Substitutions in a minibinder against a STAS/SEC14 domain-containing protein

An arginine on a target helix stood out in this largely hydrophobic site, forming salt bridges with acidic side chains of the starting binder. The target was a STAS/SEC14 domain-containing protein from Alphaproteobacteria, and the binder was a three-helix miniprotein of 65 residues. All structures and outcomes were computed from predictions of the binding interface, and none was measured.

Target sequence: MPIHVDIHHPSRLVVAVVRGAFTADDVREAVQQALASDVLHYGKLIDIASPTFPMNKAGVEAIANLILSRNAGKTPGPVAFVVSPGQAADNAETFARLTGGLRPVKVFQSLHEARKWLAGISRPPA

Starting binder sequence: NDDEDFEEFMRELRRLYKKLVENGDDESIEEFLDYLLDKMDSGYGDYVLAAAFIIILFISRKKKN

Predicted complex (target, then binder):
């Protein structure tokens, strides 16, 4: 399975690992799994192990604008991207910069640093 | 041109995303995903995947009942 989603309810954390080539059905399955639980407010650790994350500047801006313009009044949890250095990191940084006003978004090259950052962000008490 | 095609893609995506956020039901989710993933074979395939995965972080499923 090229997309793996693991939900850690006690930590309020979703870990998603994207590896290798995937199909439309793989994406649909992963999305449906993520939406099966109310995890909008969870921290998200998204580990993109694929070789590249190609998104030009116009594409990044378009996706960011879409997200900023439509919010159902719910505050999403913080997002940490773990990506390889180079173009993927640059694109993820641009996305993080554009969307960081809704919730914290940050890019890392180390899973350990990403987990540390997410743990340091306060979660609302129950 | 290719830039116009991308803008049209994003315009449709915005329309479907609005319905998804407002309704939050299985039908609106599937409609959004069907359109998005239909574009996987276009020059936007990786953008489509990234967008789909990230966008679900901002929605929650609503119950109609």
């Amino acid at each position: 399975m090229p997309i793996h989603v693991d939900i850690h309810h006690p930590s309020r954390l979703v870990v998603a690992v994207v590896r290798g080539a995937f199909t439309a059905d793989d994406v649909r399955e992963a999305v449906q799994q993520a939406l099966a639980s109310d995890v909008l407010h969870y921290g998200k650790l998204i580990d993109i192990a694929s070789p590249t994350f190609p998104m030009n500047k116009a594409g990044v801006e378009a996706i960011a604008n879409l997200i900023l313009s439509r919010n159902a009044g719910k505050t999403p949890g913080p997002v940490a991207f773990v990506v390889s250095p180079g173009q993927a990191a640059d694109n993820a940084e641009t996305f993080a910069r554009l969307t960081g006003g809704l919730r914290p978004v940050k890019v890392f090259q180390s899973l350990h640093e990403a987990r540390k950052w997410l743990a340091g962000i306060s979660r609302p008490p129950a | 041109n290719d830039d116009e095609d991308f803008e049209e893609f994003m315009r449709e995506l915005r329309r479907l995303y609005k319905k998804l956020v407002e309704n939050g039901d299985d039908e609106s989710i599937e409609e959004f995903l069907d359109y998005l993933l239909d574009k996987m074979d276009s020059g936007y395939g990786d953008y489509v995947l990234a967008a789909a995965f990230i966008i679900i972080l901002f929605i929650s499923r609503k119950k109609k009942n």

In the starting model, binder helix 1 ran along the target from Gly59 to Ala72. Helix 2 lay against target residues from Ala24 to Leu35, with binder Glu30 and Asp34 paired to the target's arginine, Arg28. Helix 3 reached target strand residues Ile46 and Val79, as well as Ile63, Ile67 and Phe95. Each trial altered binder residues in the best design so far.

1. Asp46Gly removed a helix 3 side chain that rested against target Pro54. Predicted binding under this substitution was improved, and it was kept. The glycine only grazed target Phe53 and Met55, while binder Tyr47 gained contact with target Ile63. Removing a charge from nonpolar surroundings, or letting the adjacent tyrosine settle, may have helped.

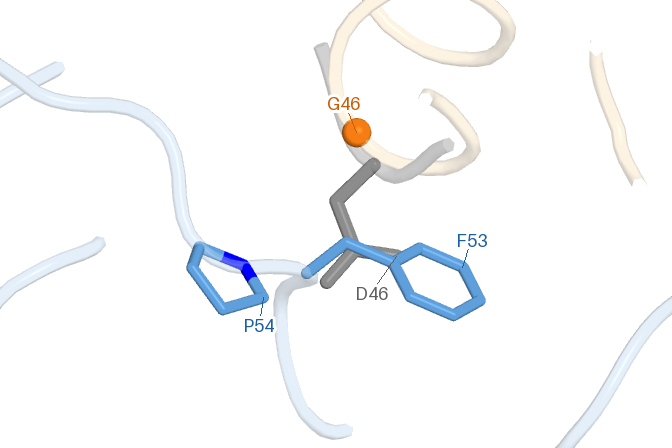
Asp46Gly beside target Phe53 and Pro54, with the old side chain in gray, the new residue in orange and target residues in blue. Dashes in these pictures mark polar contacts in a single prediction; only those that persist from model to model count as bonds in the text.

2. Lys18Asp reversed the charge of a helix 1 lysine that touched the similarly charged target Arg70. Upon this substitution, the complex was predicted to form about as readily, and lysine stayed. The aspartate scarcely reached Arg70, although binder Tyr17 gained a hydrogen bond to that arginine's backbone. Without a new salt bridge, relief of the repulsion apparently mattered little.

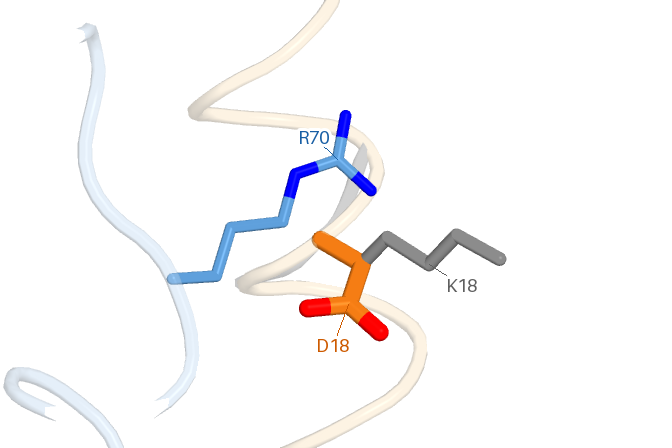
Lys18Asp beside target Arg70.

3. Phe53Ile + Ile55Ala altered helix 3, where the phenylalanine touched target Val18, Ile46 and Ile48, and the isoleucine touched target Val31 and Leu35. Grafting the pair onto the best design so far improved its modelled grip, and both were carried forward. Of those target residues, binder Ile53 retained Ile46, and Ala55 only brushed Val31 and Leu35. Binder Leu33 newly met target Gln32, and binder Ile59 met Leu35. Less bulk may have allowed closer seating, but neither substitution could be credited alone.

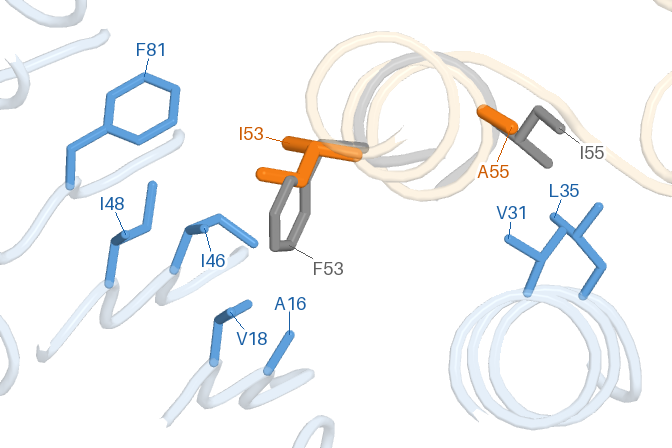
Phe53Ile + Ile55Ala among target Val18, Val31, Leu35, Ile46 and Ile48.

4. Met10Ile replaced a helix 1 methionine lying against target Ala62 and Ile63. With it in place, the binder roughly matched the best design so far in predicted binding, and methionine was retained. The isoleucine reached only Ala62, while binder Ile56 gained contact with target Val31. These small changes may have offset each other.

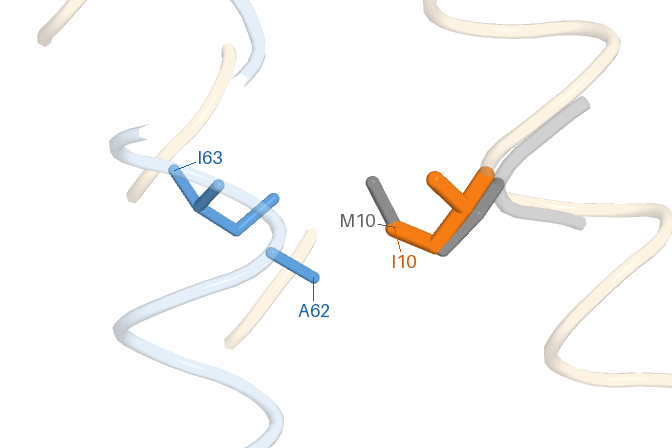
Met10Ile beside target Ala62 and Ile63.

5. Leu49Val shortened a helix 3 side chain touching target Val18 and Phe22. With this substitution, predicted binding weakened, and it was dropped. Valine kept Phe22 and met target Phe53 but lost Val18, and binder Met40 parted from target Thr23. Leucine's longer reach probably suited this hydrophobic patch better.

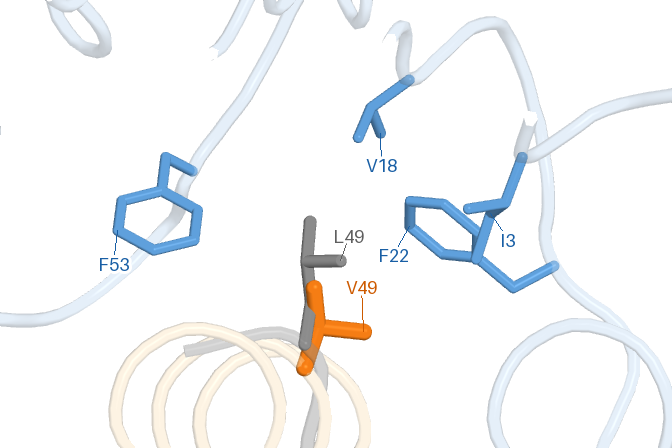
Leu49Val among target Ile3, Val18, Phe22 and Phe53.

6. Tyr47Val removed a helix 3 aromatic ring that lay across target Met55, Gly59 and Ile63. Here the substitution lowered computed binding, so tyrosine stayed. Valine made only glancing contact with Gly59. A glycine leaves an open patch on a helix, which a broad ring could presumably cover better than a short, branched side chain.

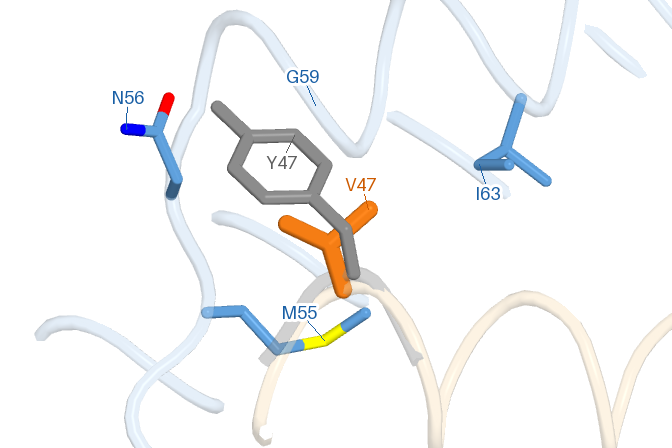
Tyr47Val near target Met55, Asn56, Gly59 and Ile63.

7. Ile56Thr introduced a hydroxyl at a helix 3 position touching target Ala34. Predicted binding under this substitution was impaired, and it was set aside. Threonine touched target Val31 and Ala34, but binder Arg61 lost its hydrogen bond to the backbone of target Leu35, and binder Met40 lost target Thr23. A polar group was probably a poor match for these nonpolar neighbours.

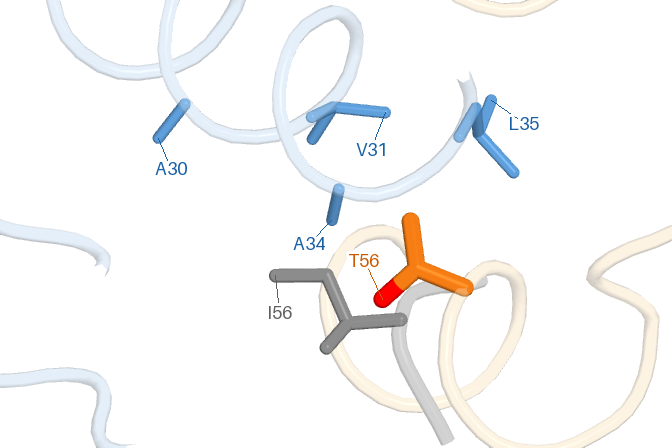
Ile56Thr near target Ala30, Val31, Ala34 and Leu35.

8. Ile54Ala trimmed a helix 3 residue in contact with target Ile63, Ile67 and Phe95. Upon this substitution, the complex was predicted to form more readily, and the variant became the best design so far. Alanine kept only Ile67. Binder Ala51 gained target Ile63, binder Tyr47 exchanged target Met55 for Ala58 and Ala62, and binder Leu49 and Ile53 lost target Val18 and Ile46, respectively. These shifts suggested that the smaller residue let the helix sit differently.

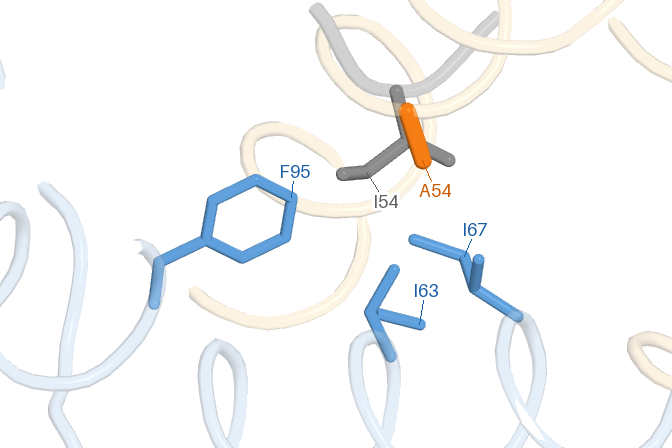
Ile54Ala among target Ile63, Ile67 and Phe95.

9. Ser60Glu changed a loop residue after helix 3 that touched target Leu40 and hydrogen-bonded to target Lys74. Grafting it onto the best design so far left the modelled grip essentially unchanged, and serine stayed. Glutamate kept Leu40, lost the hydrogen bond and approached the similarly charged target Asp38. New hydrogen bonds to target Asn71, from binder Tyr17 and the backbone of binder Phe58, may have compensated.

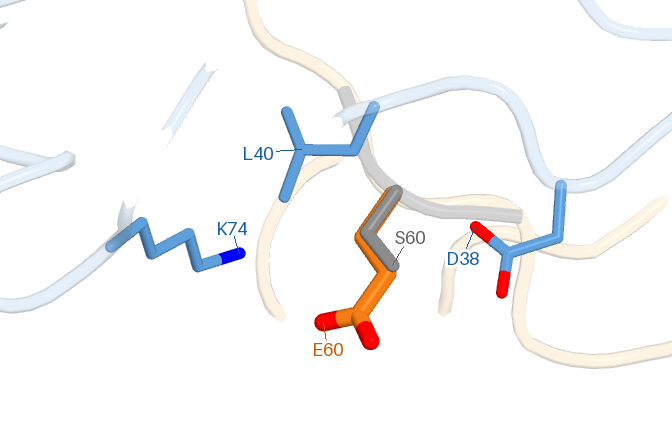
Ser60Glu near target Asp38, Leu40 and Lys74.

10. Ile56Phe enlarged the helix 3 residue that now touched target Val31 and Ala34. With it in place, the binder was predicted to fall far short of the best design so far, and it was discarded. The ring reached target Val5, Val14, Ala16, Ala34 and Ile46, while binder Arg61 lost target Ser37 and Asp38. Despite the added contacts, its bulk may have displaced the following binder loop.

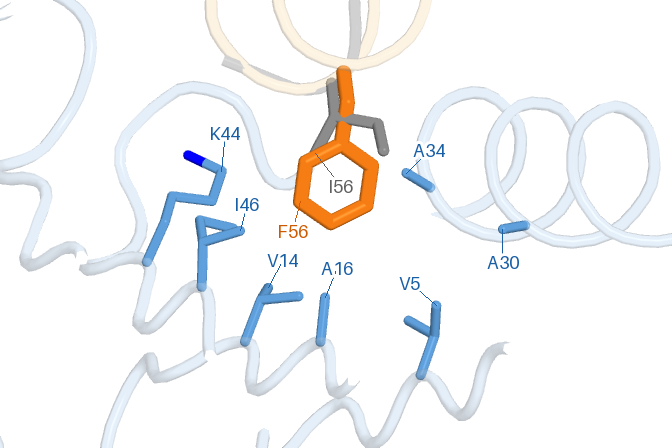
Ile56Phe among target Val5, Val14, Ala16, Ala34 and Ile46.

11. Ala50Thr enlarged a helix 3 residue facing target Met55 and Ile63. With this substitution, predicted binding improved, and it was carried forward. Threonine kept Ile63 and exchanged Met55 for target Phe95. Its compact branch plausibly filled spare room beside that ring without disturbing other contacts.

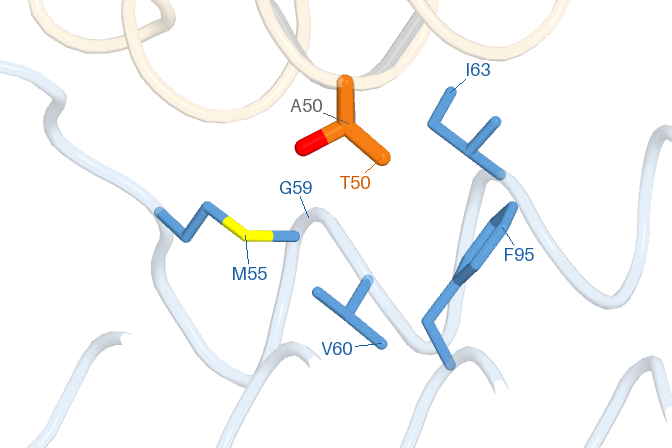
Ala50Thr near target Met55, Ile63 and Phe95.

12. Thr50Met lengthened the same residue, now resting against target Ile63 and Phe95. Here the substitution lowered predicted binding, and threonine was retained. Methionine added target Phe53 and Met55, but binder Met40, Tyr47 and Ala51 lost target Thr23, Ala58 and Ile63, respectively. The space seemed to suit something a little larger than alanine but smaller than methionine.

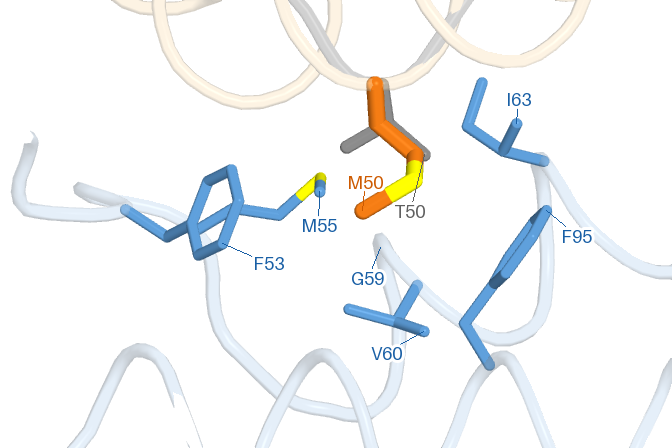
Thr50Met near target Phe53, Met55, Ile63 and Phe95.

13. Leu33Lys put a positive charge on helix 2, where leucine lay against target Arg28 and Val31. Predicted binding under this substitution was severely impaired, and it was rejected. Lysine kept those contacts and hydrogen-bonded to target Gln32, but its charge sat near Arg28. Binder Glu30 lost its own bond to Gln32, and binder Leu37 lost target Val27. Repulsion and poorer nonpolar packing probably outweighed the new bond.

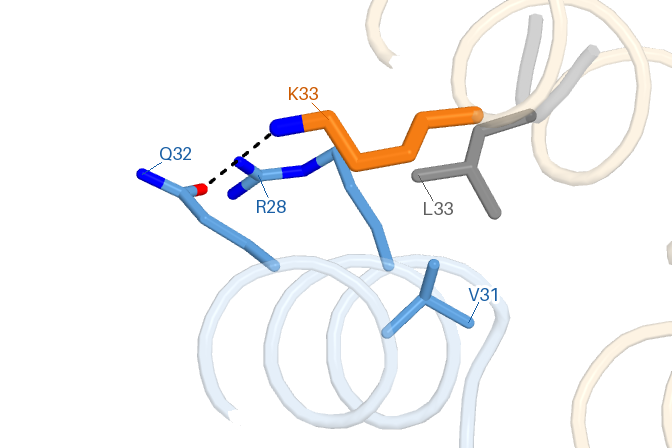
Leu33Lys beside target Arg28, Val31 and Gln32.

14. Leu33Phe placed an aromatic ring at the same position, beside target Arg28 and Val31. Upon this substitution, the complex was predicted to form far less readily, and leucine again stayed. The ring touched target Val27 and Val31, while binder Glu30 lost both its salt bridge to Arg28 and its hydrogen bond to target Gln32. Hydrophobicity alone appeared insufficient, as leucine's shape may have left room for the neighbouring polar contacts.

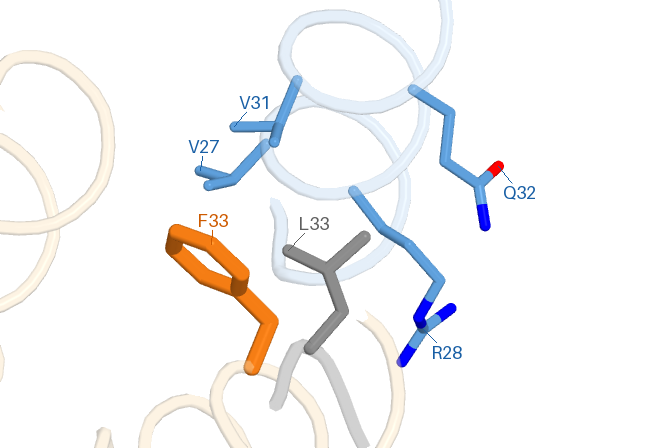
Leu33Phe beside target Val27, Arg28, Val31 and Gln32.

15. Ile29Asn introduced an amide at a helix 2 position resting on target Leu35. Grafting it onto the best design so far greatly loosened the modelled grip, and it was dropped. Asparagine merely skimmed target Val31, Gln32 and Leu35, and binder Arg61 lost target Ser37 and Asp38. The likely cost was the loss of hydrophobic cover over Leu35.

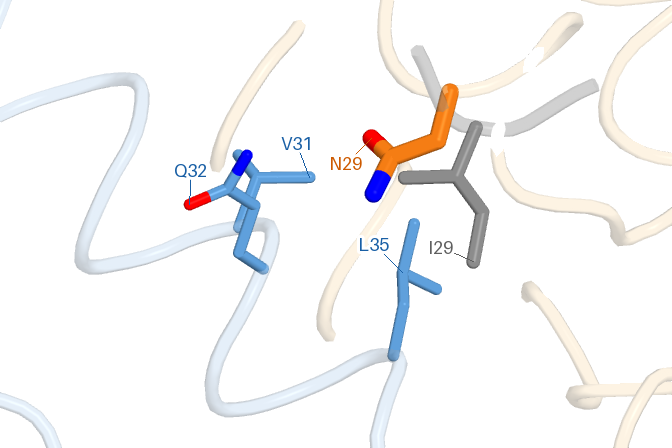
Ile29Asn near target Val31, Gln32 and Leu35.

16. Arg61Trp replaced a loop arginine that hydrogen-bonded to the backbone of target Leu35 and touched target Ser37 and Asp38. With it in place, the binder greatly underperformed the best design so far in predicted binding, so arginine stayed. Tryptophan made only faint contact with that stretch, and binder Ser60 lost its hydrogen bond to target Lys74. The rigid ring probably could not reproduce arginine's reach and bonding geometry.

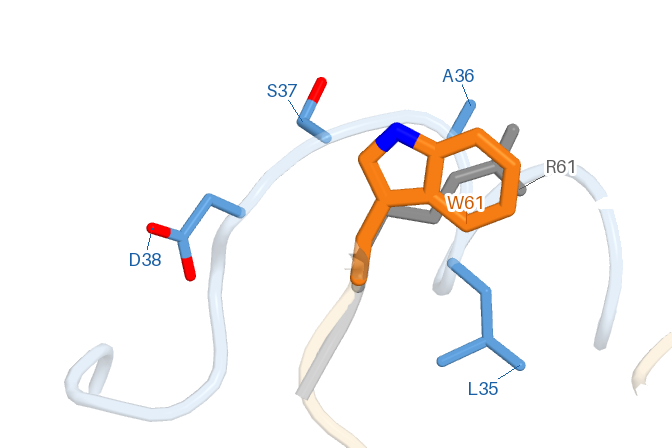
Arg61Trp beside target Leu35, Ala36, Ser37 and Asp38.

17. Phe58Ile removed a ring at the end of helix 3 that nestled among target Ile67, Pro76, Leu102 and Arg103. With this substitution, predicted binding weakened sharply, and it was discarded. Isoleucine reached only Ile67, and binder Tyr17 lost target Arg70. The smaller side chain presumably left much of the pocket empty.

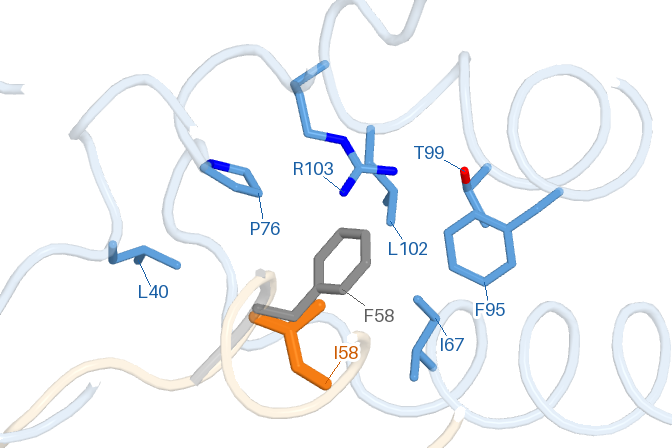
Phe58Ile among target Ile67, Pro76, Leu102 and Arg103.

18. Ala51Leu + Arg61Trp changed both a helix 3 alanine touching target Ile63 and the loop arginine that met target Leu35, Ser37 and Asp38. Here the pair greatly lowered computed binding and was not kept. The variant could not be placed reliably on the target, so contacts offered no explanation. Arg61Trp had been strongly unfavorable alone, leaving the effect of Ala51Leu unknown.

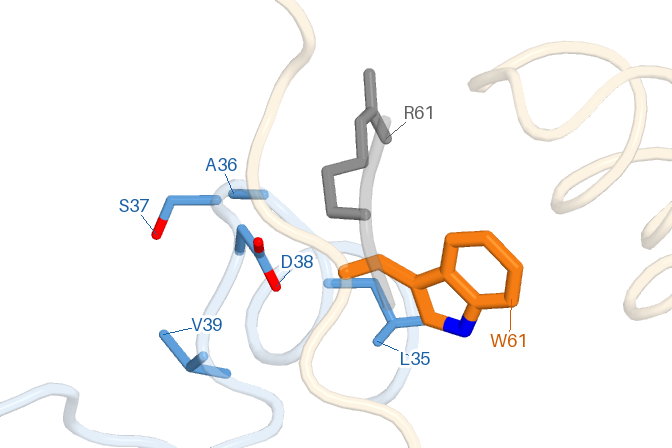
Arg61Trp from the paired variant, laid onto the earlier design's pose beside target Leu35, Ala36, Ser37, Asp38 and Val39.

The best design overall came from trial 11 and carried Asp46Gly + Ala50Thr + Phe53Ile + Ile54Ala + Ile55Ala, all in helix 3. Its predicted binding was far better than that of the starting design, and its interface was modelled with confidence.

Final binder sequence: NDDEDFEEFMRELRRLYKKLVENGDDESIEEFLDYLLDKMDSGYGGYVLTAAIAAILFISRKKKN

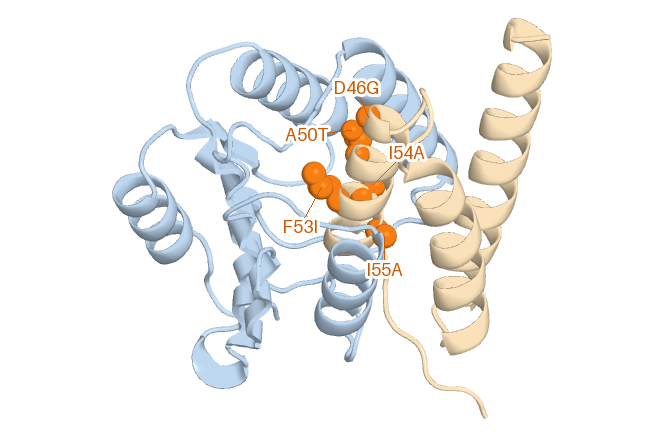
The whole final complex, with the target in pale blue, the binder in pale orange and side chains that differ from the start as orange spheres.

The predictions favored a largely nonpolar helix 3 with carefully sized side chains: glycine at binder position 46, threonine at 50, alanine at 54 and, tested only together, isoleucine at 53 with alanine at 55. Larger binder residues appeared to carry the interface around them, with aromatic Tyr47 over target Gly59, Leu49 against target Phe22, Ile56 beside target Ala34, and aromatic Phe58 in the pocket lined by target Pro76 and Leu102. On helix 2, the models favored aliphatic Ile29 and Leu33 against target Leu35 and Val31, beside the salt bridges from binder Glu30 and Asp34 to target Arg28, although those acids were never varied. In the binder loop, they favored Arg61 bonded to the target backbone.

Binder positions 10, 18 and 60 each tolerated the one alternative tried. The predictions argued against shortening binder residues 47, 49 or 58, against polar or charged groups at 29, 33 or 56, and against bulkier side chains at 33, 50, 56 or 61, even where these touched more of the target.